A minibinder against a bacterial thioesterase

The binder covered the edge of a β-sheet on a thioesterase from Pseudomonadota, together with a neighboring helix and a short stretch rich in arginine. This surface offered backbone groups for strand pairing, nonpolar patches and charges of both signs.

Target sequence: MTPFEGHDGTYSAPVTLADRKVPAEWIDYNGHMNVAYYIMAIDQALDQFLEDELGIGEAHAARVRQGPYALQSHVQFLGELLEGASFSVSVRLIDCDAKRMHVFLELHSDGSLAATCEQMLMNVDLETRRSTPYPDWAQSRMAVMLEAHSTLERPAQLGAAIGIRRKV

Starting binder, 74 residues: MEEESIEEITFDNIDFGGNSFDITFVKEKFDDDYYLRSVDIRPNISNGDFRPYYRRLPVELILKLLDELGIKFR

The binder's third strand paired with the target strand at Ser73, Val75 and Phe77. The following loop reached the target's Tyr69 and Arg129, and the binder's helix lay against the target's Ala36 and Ile39. All structures were computed, so every effect on binding described here is a prediction and not a measurement. Each trial altered the current lead, initially the starting binder, and was compared with it.

The first trial changed Val59 to Ile in the binder's helix, where valine packed against the target's Ile39. The variant was a much poorer predicted binder and was discarded. It could not be placed on the target with confidence; possibly the junction between the helices had no room for an extra methyl group.

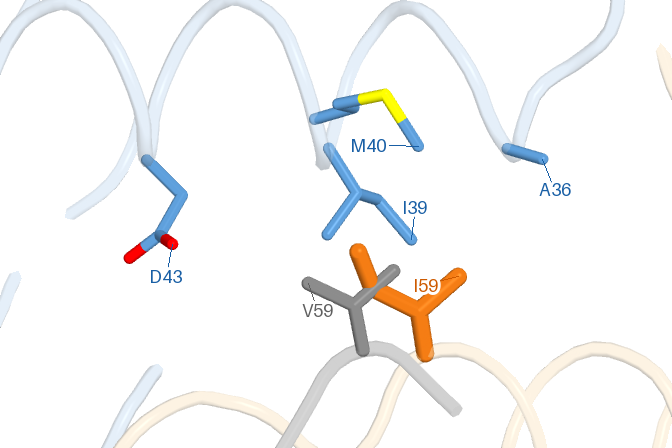
Val59 to Ile, overlaid on the lead's pose near target Ala36, Ile39, Met40 and Asp43, with the old side chain gray, the new one orange and target residues blue. Only one of the repeated predictions is pictured each time, with dashes for its possible hydrogen bonds; some don't hold up in repeat predictions, and the text doesn't count them.

The second trial combined Pro43 to Val with Arg55 to Phe. The strand proline rested on the target's Tyr69 and Leu71, while the loop arginine grazed target residues Pro68 to Ala70. The pair gave a much poorer predicted binder and was dropped. No reliable pose emerged, and the effects of the two mutations could not be separated.

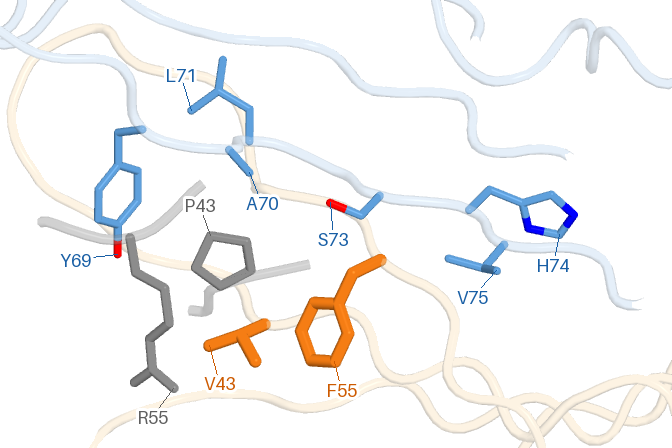
Pro43 to Val and Arg55 to Phe, overlaid on the lead's pose near target Tyr69, Ala70 and Leu71.

Next came Ile62 to Asn in the binder's helix and Phe73 to Val near its C-terminus. The isoleucine lightly touched the target's Ile39, and the phenylalanine its Asn30 and Val35. This variant, a much poorer predicted binder, was set aside. Its placement was uncertain. Both mutations removed nonpolar bulk, which may have supported the binder's own fold.

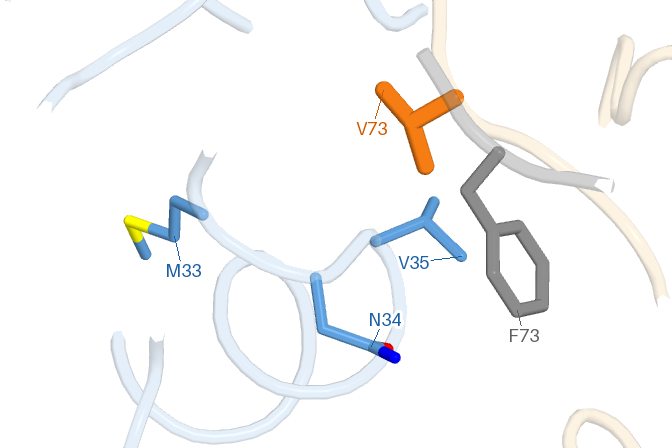
Phe73 to Val beside target Met33, Asn34 and Val35.

The fourth trial changed Val39 to Ile in the pairing strand, where valine formed a backbone hydrogen bond with the target's Val75. The result was a better predicted binder and became the current lead. Isoleucine kept that bond and also packed against the target's Phe77, although binder Arg37 lost one hydrogen bond to the Phe77 backbone. The longer side chain probably added useful nonpolar contact while retaining the β-branching that suits a strand.

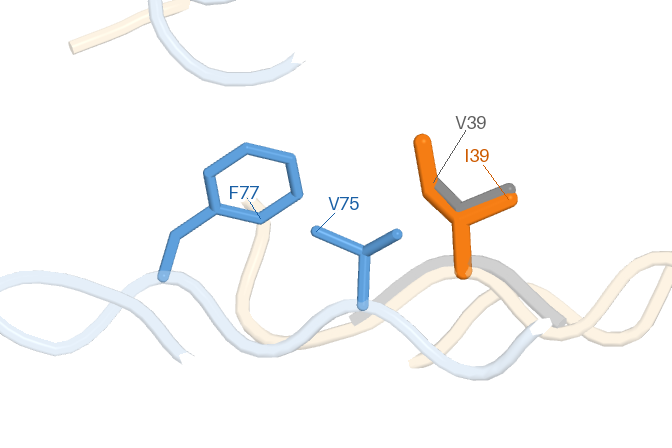
Val39 to Ile beside target Val75 and Phe77.

Further along the strand, Arg42 lay against the target's Gln72. Changing Arg42 to Ile produced a much poorer predicted binder, which was not kept. With no dependable model of this complex, the contacts offered no explanation.

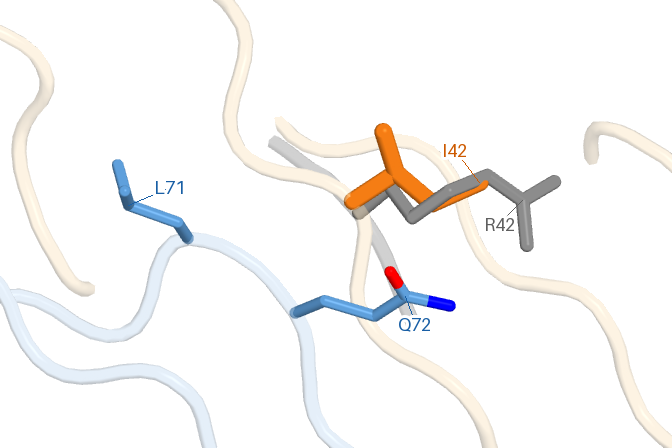
Arg42 to Ile, overlaid on the lead's pose near target Leu71 and Gln72.

The sixth trial changed Asp40 to Ser. This strand aspartate packed against the target's Gln72 and His74 and hydrogen-bonded to both. The serine variant was a better predicted binder and took over as the current lead. It kept only the hydrogen bond to His74, and binder Arg42 eased away from Gln72. Fewer contacts thus proved no handicap, perhaps because a small neutral hydroxyl costs less to strip of water than a carboxylate.

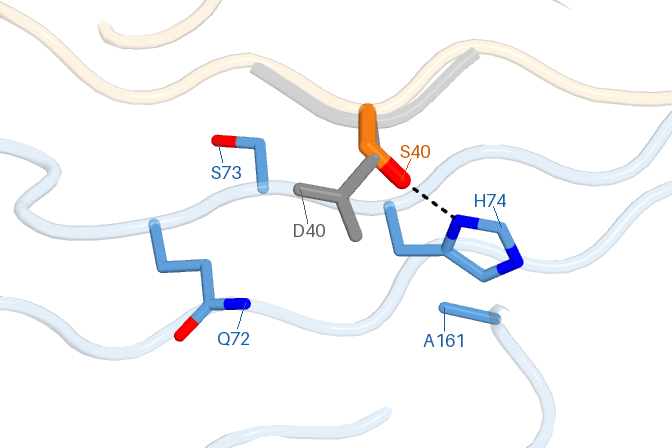
Asp40 to Ser beside target Gln72, Ser73 and His74.

Binder Arg42, now only brushing the target's Leu71 and Gln72, was then changed to Leu. This made a much poorer predicted binder, and arginine stayed. Leucine packed on Gln72, but the binder shifted: its Tyr53 met the target's Ala70, while its Pro43 lost Tyr69 and Ala70 and its Ile45 lost Tyr69. The new packing apparently did not repay the disturbance.

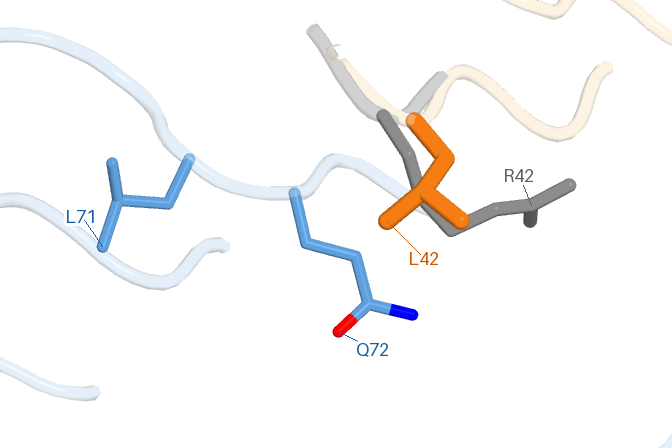
Arg42 to Leu beside target Leu71 and Gln72.

The eighth trial changed Leu66 to Gln in the binder's helix, where leucine made slight contact with the target's Val35. A much poorer predicted binder resulted, and the lead stood. Glutamine hydrogen-bonded to the target's Asn34, and some packing appeared elsewhere, so the contacts did not explain the loss. Leucine may have mattered to the binder's own core.

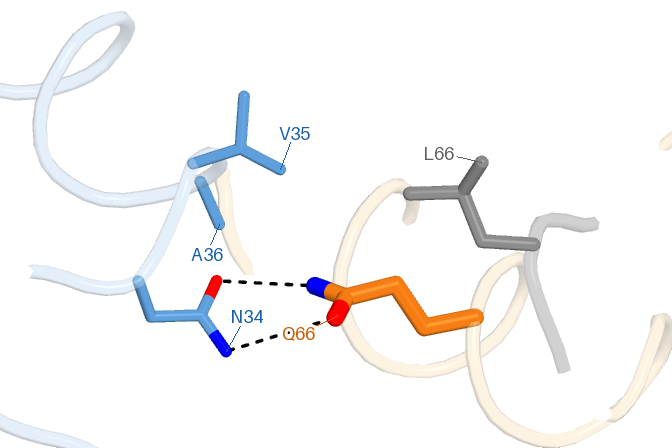
Leu66 to Gln beside target Asn34, Val35 and Ala36.

The ninth trial changed Asn47 to Tyr, at a loop position that made a backbone hydrogen bond with the target's Arg130. The variant was rejected as a much poorer predicted binder. Tyrosine lost the bond and only skimmed the target's Arg129. Binder Phe50 also lost its packing on the target's Leu71 and Met122, and binder Ile45 on Tyr69. Asparagine, which readily adopts turn conformations, may have shaped the loop that seated them.

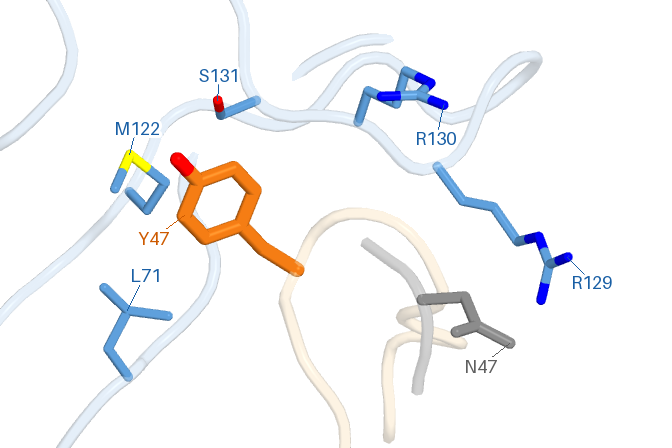
Asn47 to Tyr, with the earlier binder overlaid on the new pose, near target Arg129, Arg130 and Ser131.

Arg56 to Gln altered a binder loop residue that formed salt bridges with the target's Asp43 and Asp47 and rested on its Pro68. The variant was a much poorer predicted binder and went no further. Glutamine found no stable contact, the binder moved, and its Asp49 lost a salt bridge to the target's Arg129. The positive charge had probably anchored the loop to the acidic face of the target helix.

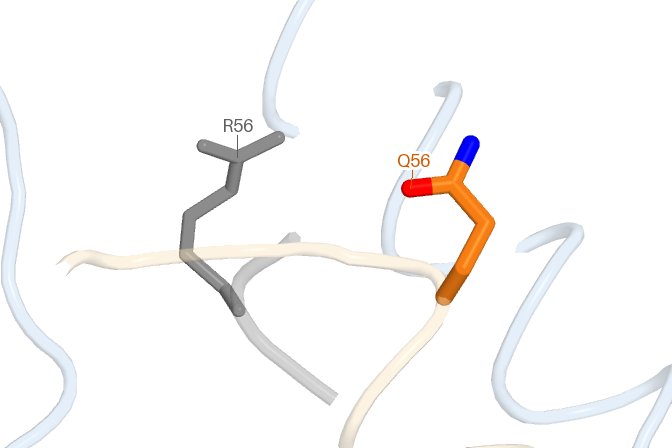
Arg56 to Gln, with the earlier binder overlaid on the new pose and no target residue near enough to draw.

The eleventh trial changed Arg42 to Met, replacing the light touch of arginine on the target's Leu71 and Gln72. It yielded a much poorer predicted binder and was abandoned, although methionine packed on Gln72. Three nonpolar replacements of different shapes had now fared badly, suggesting that the charge or polarity of arginine mattered in a way its sparse contacts did not reveal.

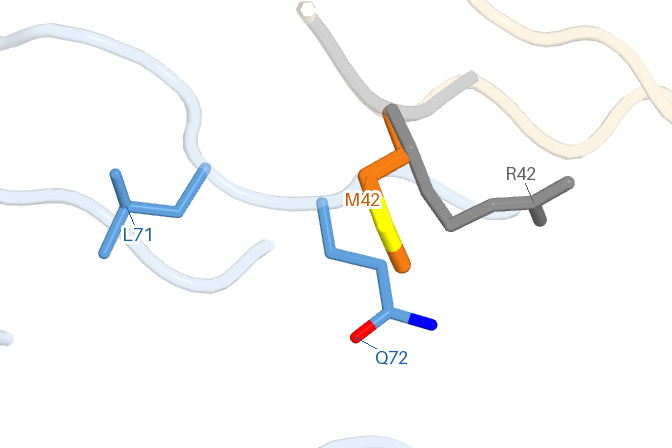
Arg42 to Met beside target Leu71 and Gln72.

Tyr35 to Pro and Arg37 to Val were tried together in the pairing strand. The tyrosine barely reached the target's Glu80, and the arginine paired through its backbone with the target's Phe77. The combination was a much poorer predicted binder and was dropped. No trustworthy pose was found. Proline lacks an amide hydrogen and may have disrupted the strand, but neither mutation was tested alone.

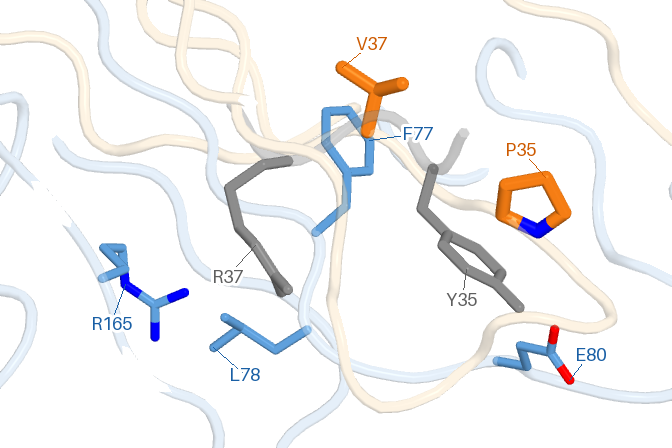
Tyr35 to Pro and Arg37 to Val, overlaid on the lead's pose near target Phe77, Leu78 and Glu80.

The thirteenth trial changed Leu36 to Val, where the strand leucine packed on the target's Val35 and Phe77. The variant was a comparable predicted binder, and the lead was retained. Valine kept both contacts, and the binder's helix gained packing on the target's Ala36, Tyr37 and Met40 with no clear benefit. Either aliphatic side chain seemed adequate.

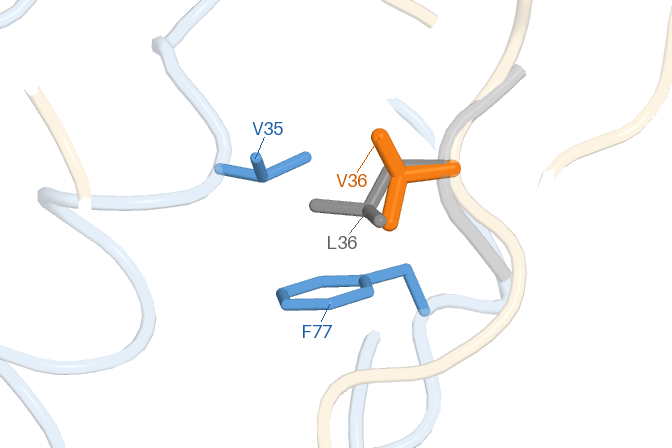
Leu36 to Val beside target Val35 and Phe77.

Glu2 to Arg reversed a charge near the binder's N-terminus, at a residue with no lasting target contact. The variant was a poorer predicted binder and was not adopted. Arginine found no steady partner either, and the one gain, binder Phe73 packing on the target's Val35, left the decline unexplained.

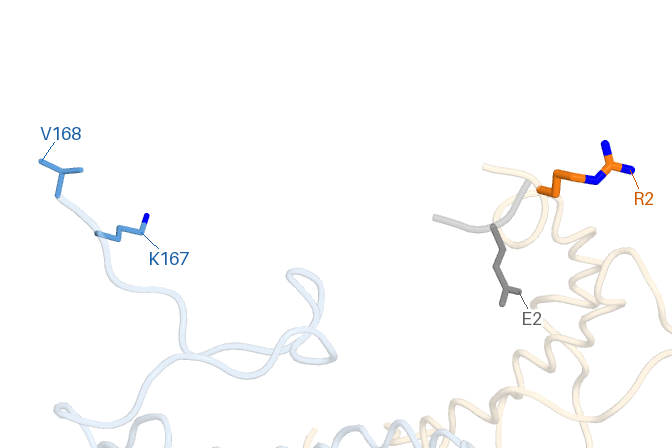
Glu2 to Arg near target Lys167 and Val168.

Arg55 to Tyr changed a binder loop residue that by then just touched the target's Asp43. This gave a poorer predicted binder, so arginine remained. Tyrosine made no persistent contact, though others appeared, including a hydrogen bond from binder Asn19 to the target's Tyr69. A positive charge may have suited the acidic surroundings better than an aromatic ring.

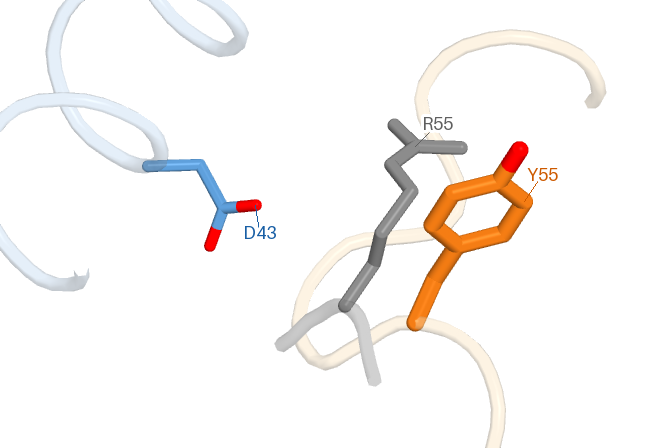
Arg55 to Tyr near target Asp43.

The sixteenth trial paired Pro43 to Leu with Asp49 to Glu. The proline packed on the target's Tyr69, Ala70 and Leu71, and the aspartate formed a salt bridge with its Arg129. The double mutant was a better predicted binder and became the current lead. Leucine packed on Tyr69 and Leu71 and added a backbone hydrogen bond with Leu71, plausibly extending the strand pairing. Glutamate kept the salt bridge and also lay against Arg129. Binder Arg51 and Phe73 gained backbone hydrogen bonds with the target's Tyr69 and Asn30, respectively, while binder Leu36 and Ile45 lost some packing. Neither mutation could be credited alone, particularly as valine, which also supplies an amide hydrogen, had been part of the poorer pair at position 43.

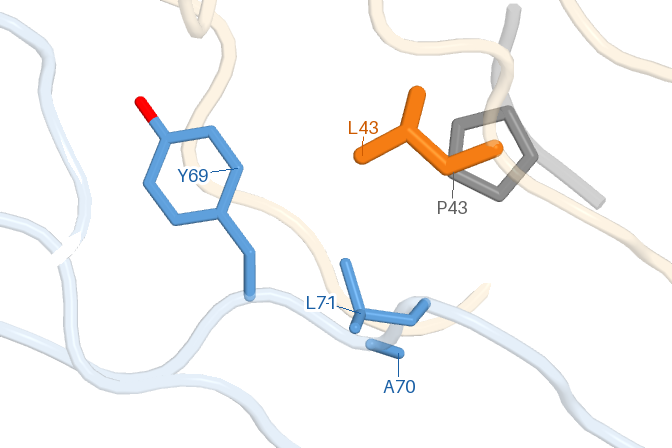
Pro43 to Leu beside target Tyr69, Ala70 and Leu71.

This design was the best overall and a much better predicted binder than the starting one, with a confidently modeled interface. It carried Val39 to Ile, Asp40 to Ser, Pro43 to Leu and Asp49 to Glu.

Final binder: MEEESIEEITFDNIDFGGNSFDITFVKEKFDDDYYLRSISIRLNISNGEFRPYYRRLPVELILKLLDELGIKFR

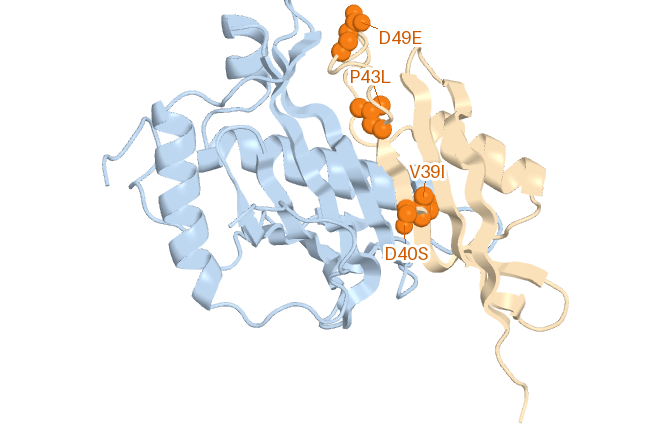
The final complex, with the target pale blue, the binder pale orange and the mutated side chains as orange spheres.

The predictions favored a binder strand whose residues 37, 39, 41 and 43 paired with the backbone of the target's Phe77, Val75, Ser73 and Leu71. Along that strand they favored Leu or Val at 36, Ile at 39, a small polar Ser at 40 and Arg at 42, with Leu at 43 supported only alongside Glu49. In the binder's loop, Asn47 and an acidic residue 49 engaged the target's Arg130 and Arg129, Phe50 covered its Tyr69, Leu71 and Val124, and a positive Arg56 met its Asp47. Nonpolar binder residues 57, 59, 62 and 63 covered the target helix around Ala36 and Ile39. The predictions disfavored nonpolar replacements for binder Arg42, tyrosine at 47 or 55, loss of the charge at 56, isoleucine at 59, glutamine at 66 and arginine at 2.